The target was a lysozyme inhibitor LprI-like N-terminal domain-containing protein from Psychrobacter.

Target sequence: MKVITGFFAATMMTVLSMTGAQAAFVEKEYVCEDSYMEVASDCGTNAVLVEKKRLNKIYMSAYRTLSATQKTQLDKEQAAWLKSRNKKCNFEHEGEMNNMVVWQMIGADVCTANESQKRSKALAKKYNIK

Starting nanobody, numbered sequentially rather than by an antibody scheme: DVQLVESGGGSVQAGGSLRLSCAASGRTSGIVIYAWFRQAPGKEREFVVAILLKSGTTSYADSVKGRFTISVDNAKDTVYLQMNSLKPEDTAVYYCAAIRFVPGSNDTYTYWGLGTQVTVSS

Modelled complex:
Amino acid sequence: MKVITGFFAATMMTVLSMTGAQAAFVEKEYVCEDSYMEVASDCGTNAVLVEKKRLNKIYMSAYRTLSATQKTQLDKEQAAWLKSRNKKCNFEHEGEMNNMVVWQMIGADVCTANESQKRSKALAKKYNIK
Amino acid sequence: DVQLVESGGGSVQAGGSLRLSCAASGRTSGIVIYAWFRQAPGKEREFVVAILLKSGTTSYADSVKGRFTISVDNAKDTVYLQMNSLKPEDTAVYYCAAIRFVPGSNDTYTYWGLGTQVTVSS
């Protein structure tokens, strides 16, 4: 399957003229199940890079508005969230070095991108960031 | 057509550190994953860590999380394993492995190094 990179006009959504809030509800999760492995790998890599940049931008926008005490609290919450994301998205595999390892690591990228997308939306809502 | 050569193995006391290197040469441009595996005497080879080169995503075996760190210097085609807080249970031959895409397919090539011995004394 292919990555849907967040443009609401992309397929689905007949709600292209919606407000910004409704546009956010149309944003879909990443799916990188494609016809062959290299394309799926590129899809997962793109998703991670895009969502890491987005999360960092939103996090820093919130961070700049906070007192020192609030910064410390947000840092603790973000560290806990990162640990939880990594636990959810990591995998273990057997002692073979084969195509399954590639697919598992692509899956880890997709999981990481989707969890980061969810976190970005949560932070943007909490701190009123566009 | 990819050669992997490990180095940096040796003997160390428990609690110590070692850094392994794996130099890749040949047709390295299509490598998608580097990994480290290890095999202790009388045991099956086991996964230690892998890294997906383009995204930097890593996956560690539970037994080494927090103690081992994989890194890559793409300019040198070299992958590293920093091993800290070593335990006697870490004693093994450590193997570097790589996967390269077959262009335009769902196939891959897998390459293994010859290994480097790590011995951790109690």

All structures here were computed, and every statement about binding is a prediction drawn from a modelled interface, not a measurement.

## Variant 1: S55N

The first mutation put asparagine in place of CDR2 residue S55, which lay against target T45 and hydrogen-bonded to target D109. The variant was predicted to bind far more weakly, so the starting design remained the incumbent. No reliable pose emerged from which to read new contacts, but the longer amide may not have fitted where the small hydroxyl did.

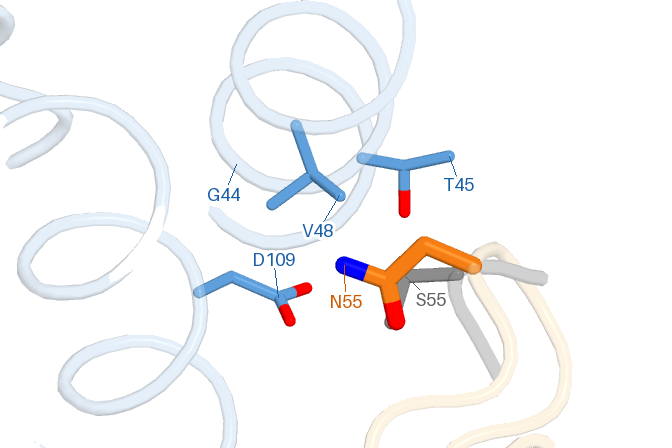
S55N overlaid on the incumbent's pose, with the old side chain in gray, the new one in orange and target G44, T45, V48 and D109 in blue. Throughout, dashed lines are the polar contacts of just the one model drawn; the text counts only contacts that most of the models share.

## Variant 2: T108V

In CDR3, T108 touched target M37 and hydrogen-bonded to target N99. Valine exchanged its hydroxyl for a methyl group. The modelled interface improved, and this variant became the incumbent.

V108 packed against target M37, N98 and N99. Elsewhere, framework R45 gained a salt bridge to target E96, while binder N106 lost contact with target Y36. A nonpolar group of the same shape probably suited the neighbouring methionine well enough to outweigh the lost hydrogen bond.

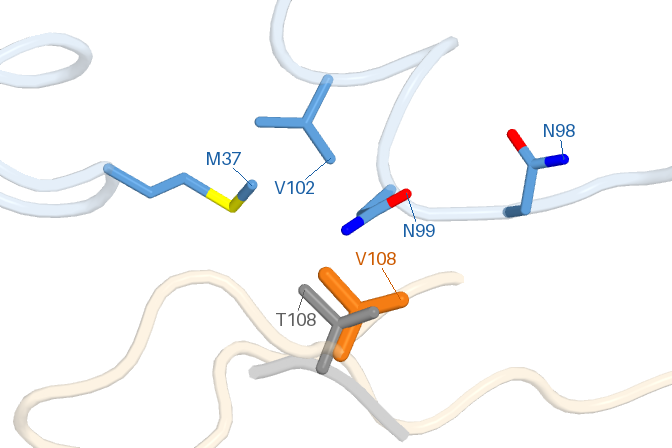
T108V beside target M37, N98, N99 and V102.

## Variant 3: G104I

G104, a CDR3 residue that only grazed target Y36, was changed to isoleucine. Computed binding went down sharply, and the nanobody could not be placed with confidence. Glycine allows backbone angles that a branched residue resists, so the mutation may have distorted the loop.

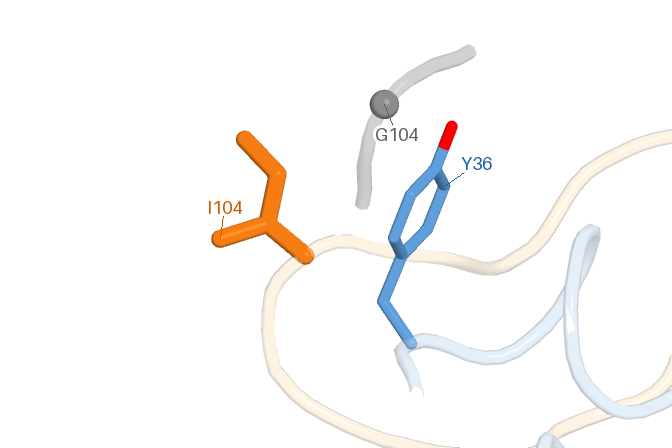
G104I superimposed on the incumbent's pose, near target Y36.

## Variant 4: F101G

This mutation removed the CDR3 ring of F101, which rested on target M37, E38, S41 and V102. Predicted affinity was much lower than the incumbent's.

G101 made no consistent contact. The salt bridge from binder R45 to target E96 also disappeared, as did the packing of binder S55 and T57 on target V48 and A108, respectively. The ring spanned two helical stretches of the target and probably helped seat the whole nanobody.

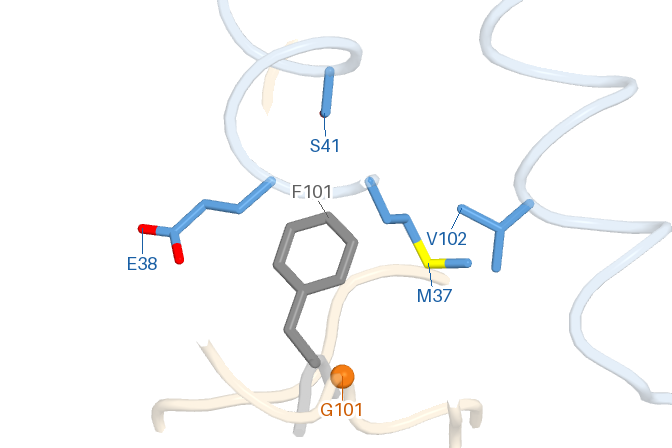
F101G with target M37, E38, S41 and V102.

## Variant 5: I99T

Threonine replaced I99, which reached from CDR3 to target M97 and V102. The modelled interface deteriorated severely, leaving no trustworthy pose. A shorter, more polar side chain was presumably a poor partner for those two hydrophobic residues.

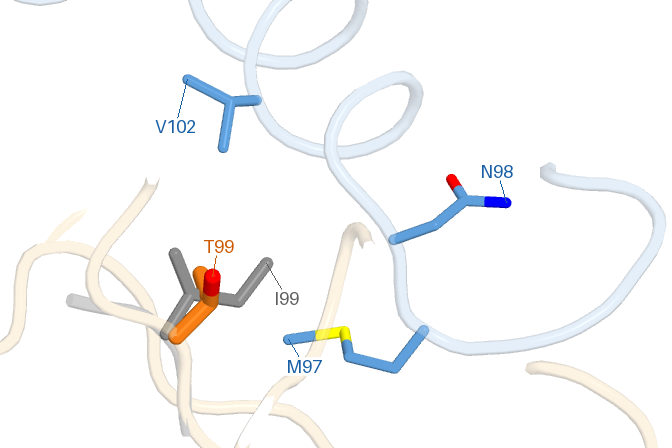
I99T laid onto the incumbent's pose, with target M97, N98 and V102.

## Variant 6: S55K

In the incumbent, S55 of CDR2 touched target T45 and V48 and hydrogen-bonded to target D109. Mutating it to lysine was predicted to diminish binding greatly.

K55 did pack against target D109 and form a salt bridge with it, and a few contacts appeared elsewhere. However, it left target T45 and V48, while binder I33 lost target V101 and V102, and binder T57 lost target A108. As with asparagine, size was the likely problem, and a complementary charge did not compensate.

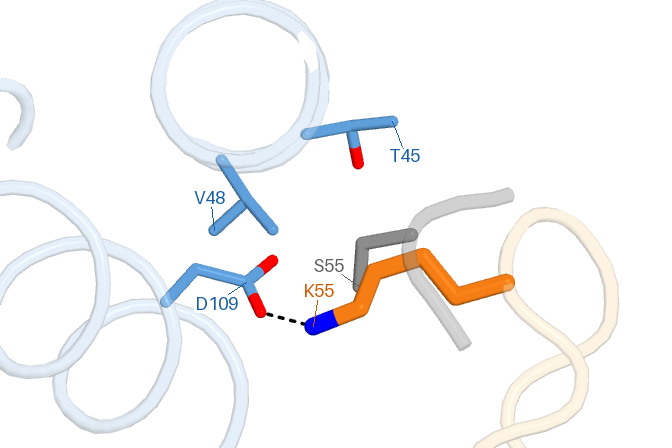
S55K alongside target T45, V48 and D109.

## Variant 7: N106Y

Tyrosine was tried at CDR3 residue N106, which packed against target M37, hydrogen-bonded to that residue's backbone and used its own backbone to bond to target N99. This variant was predicted to bind more weakly than the incumbent.

Y106 kept the bond to target N99 but traded target M37 for S35, Y36 and W103. Binder S105 picked up a backbone hydrogen bond to target M37. These contacts did not readily explain the decline, though accommodating the large ring may have strained the loop.

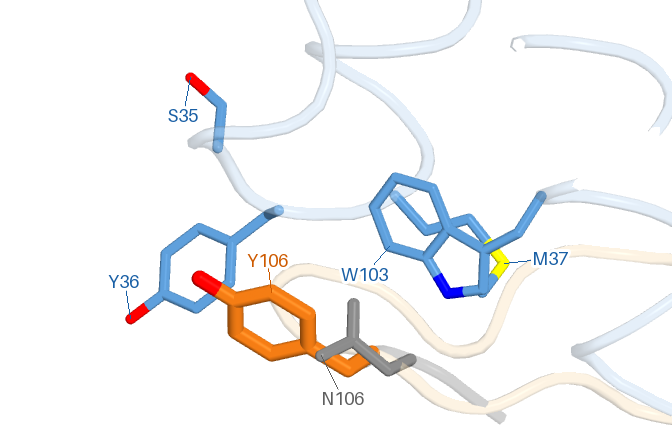
N106Y among target S35, Y36, M37 and W103.

## Variant 8: S59F

S59 in CDR2 sat against target F91 and hydrogen-bonded to its backbone. With phenylalanine there, computed binding went down.

The ring reached target N90, F91, M105 and A108, but the hydrogen bond was gone, and binder I33, S55 and T57 each lost some packing. The added bulk probably made its contacts at the expense of the surrounding fit.

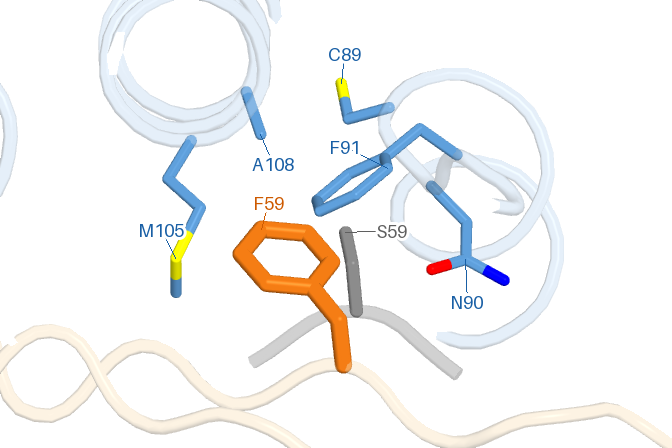
S59F with target C89, N90, F91, M105 and A108.

## Variant 9: L52K

Lysine replaced L52, a CDR2 residue that leaned on target M105. The mutation was predicted to boost binding, and it joined T108V in the new incumbent.

K52 retained the contact with target M105, packed against target S41 and D109, and formed a salt bridge to the latter. It also hydrogen-bonded to target T45 and to both the side chain and backbone of target S41. Binder I99 gained contact with target N98. Lysine seemed to suit this mixed surface because its hydrocarbon stem could stand in for leucine while its amine reached polar partners.

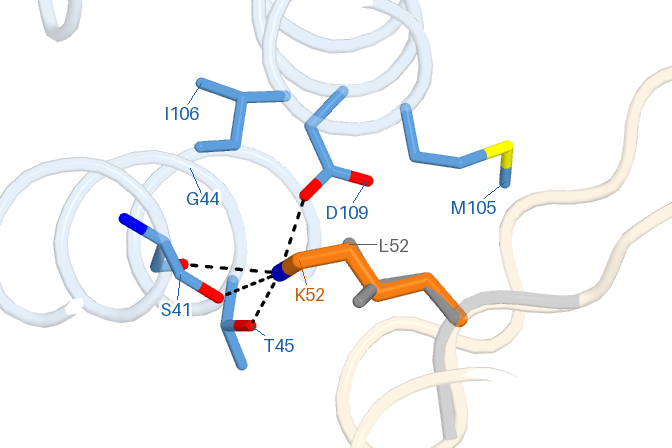
L52K amid target S41, T45, M105 and D109.

## Variant 10: S55E

Binder S55, still touching target T45 and V48 and bonded to target D109, was mutated to glutamate. Predicted affinity was far lower than that of the new incumbent.

E55 stayed against target T45 but brought a negative charge close to target D109. Despite some gains elsewhere, binder K52 lost its packing on that aspartate, and binder T57 lost target M105 and A108. Repulsion probably compounded the crowding suggested by asparagine and lysine.

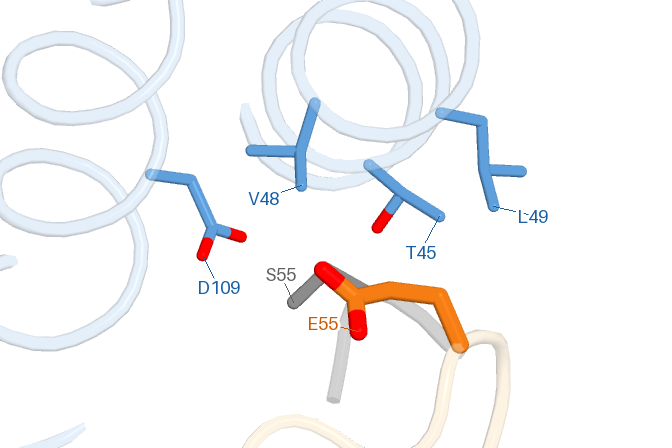
S55E near target T45, V48, L49 and D109.

## Variant 11: N106H

Histidine took the place of CDR3 residue N106, which now hydrogen-bonded to the backbone of target M37 and, through its own backbone, to target N99. Computed binding was essentially unchanged, and the incumbent stayed. H106 kept the bond to target N99, lost the one to M37 and touched target Y36, apparently an exchange of little consequence.

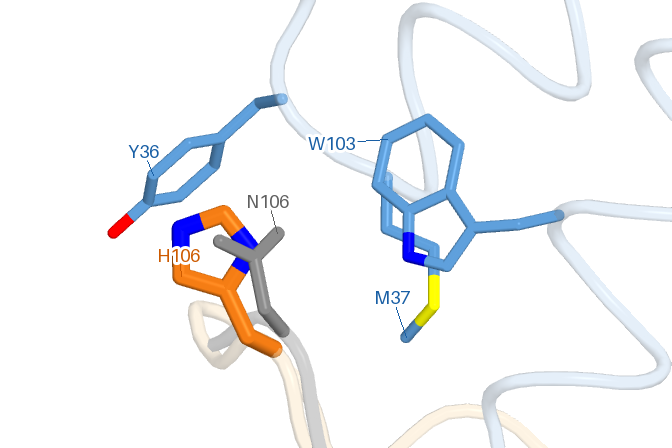
N106H beside target Y36, M37 and W103.

## Variant 12: N106S

The same asparagine, with its bonds to target M37 and N99, was next shortened to serine. The variant was predicted to bind about as tightly as the incumbent and was not kept.

S106 held only the backbone bond to target N99, and framework F47 lost contact with target F91. Together with histidine, this suggested that the asparagine side chain was dispensable, and that tyrosine had suffered from something other than the missing bond.

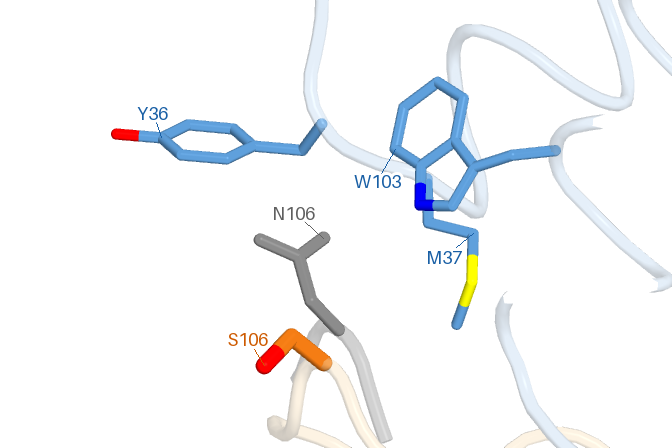
N106S with target Y36, M37 and W103.

## Variant 13: T110S

T110 in CDR3 packed against target M97 and hydrogen-bonded to its backbone. When it became serine, the modelled interface neither improved nor deteriorated appreciably, so threonine stayed. S110 lost the packing but preserved the hydrogen bond, implying that the methyl group contributed little.

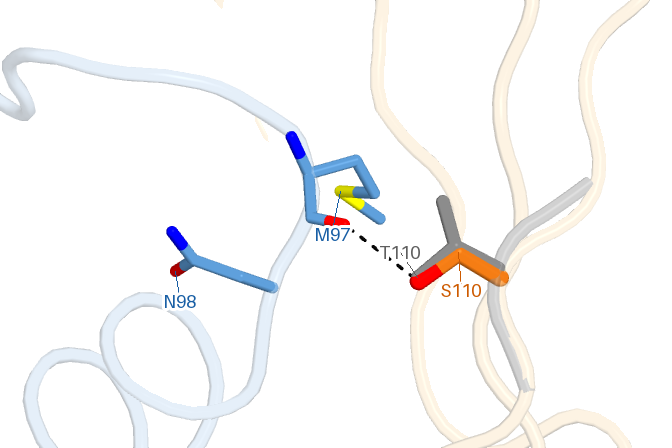
T110S next to target M97 and N98.

## Variant 14: I99N

Asparagine was substituted for CDR3 residue I99, by now in contact with target M97, N98 and V102. Computed binding fell steeply, and the complex had no dependable pose. As with threonine, the likely cause was a polar group where the target offered a largely hydrophobic surface.

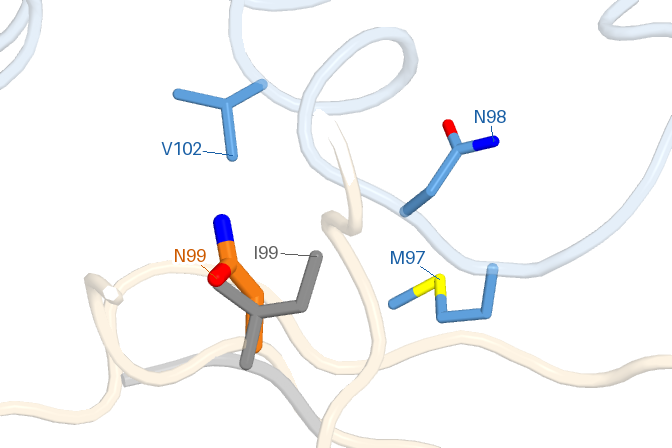
I99N overlaid on the incumbent's pose, with target M97, N98 and V102.

## Variant 15: A98L

A98 in CDR3, which scarcely brushed target M97, was enlarged to leucine. Predicted affinity stayed about level, and the incumbent was retained. L98 had equally marginal contact with target M97, while binder I99 lost target N98. The side chain at this position probably pointed away from the interface.

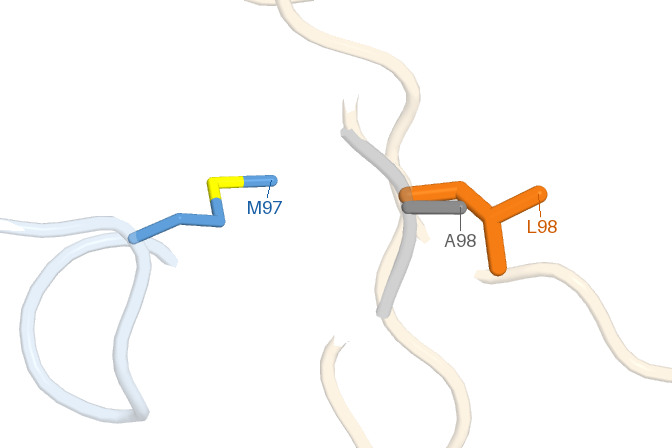
A98L near target M97.

## The resulting design

The best design carried T108V and L52K, and was predicted to bind far more tightly than the starting nanobody, with a confidently modelled interface.

Final sequence: DVQLVESGGGSVQAGGSLRLSCAASGRTSGIVIYAWFRQAPGKEREFVVAIKLKSGTTSYADSVKGRFTISVDNAKDTVYLQMNSLKPEDTAVYYCAAIRFVPGSNDVYTYWGLGTQVTVSS

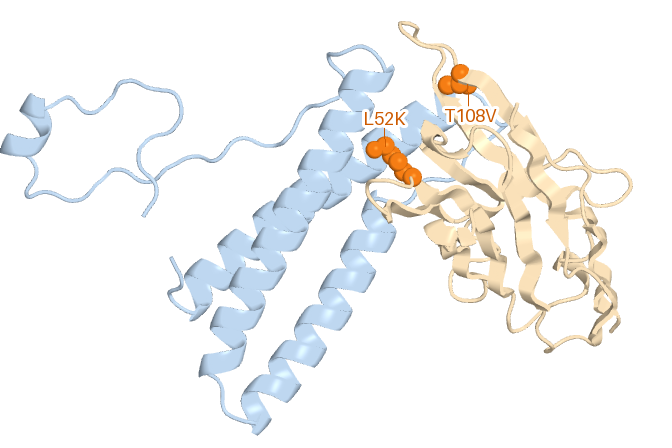
The whole final complex, with the target in pale blue, the binder in pale orange and the side chains of binder K52 and V108 as orange spheres.

## What the predictions favored

The predictions favored hydrophobic cover for target M37, M97, V101, V102 and M105. On the binder, that meant an aliphatic residue at 99, a ring at 101 and valine over threonine at 108. Binder I33, A35, F37, A97 and W112 also surrounded target M97, though none was tested.

Around target D109, the preferred arrangement was a lysine at binder position 52 and a small hydroxyl at 55, with the untested T57 adding a hydrogen bond. Placement mattered, since lysine raised predicted affinity at 52 and greatly lowered it at 55. Serine was also preferred to phenylalanine at binder position 59, and glycine to isoleucine at 104.

The binder tolerated leucine at 98, histidine or serine at 106, and serine at 110. The predictions argued against larger residues of any tested charge at 55, polar residues at 99, removal of the ring at 101, and bulky replacements at 59, 104 or 106, even where these made new contacts.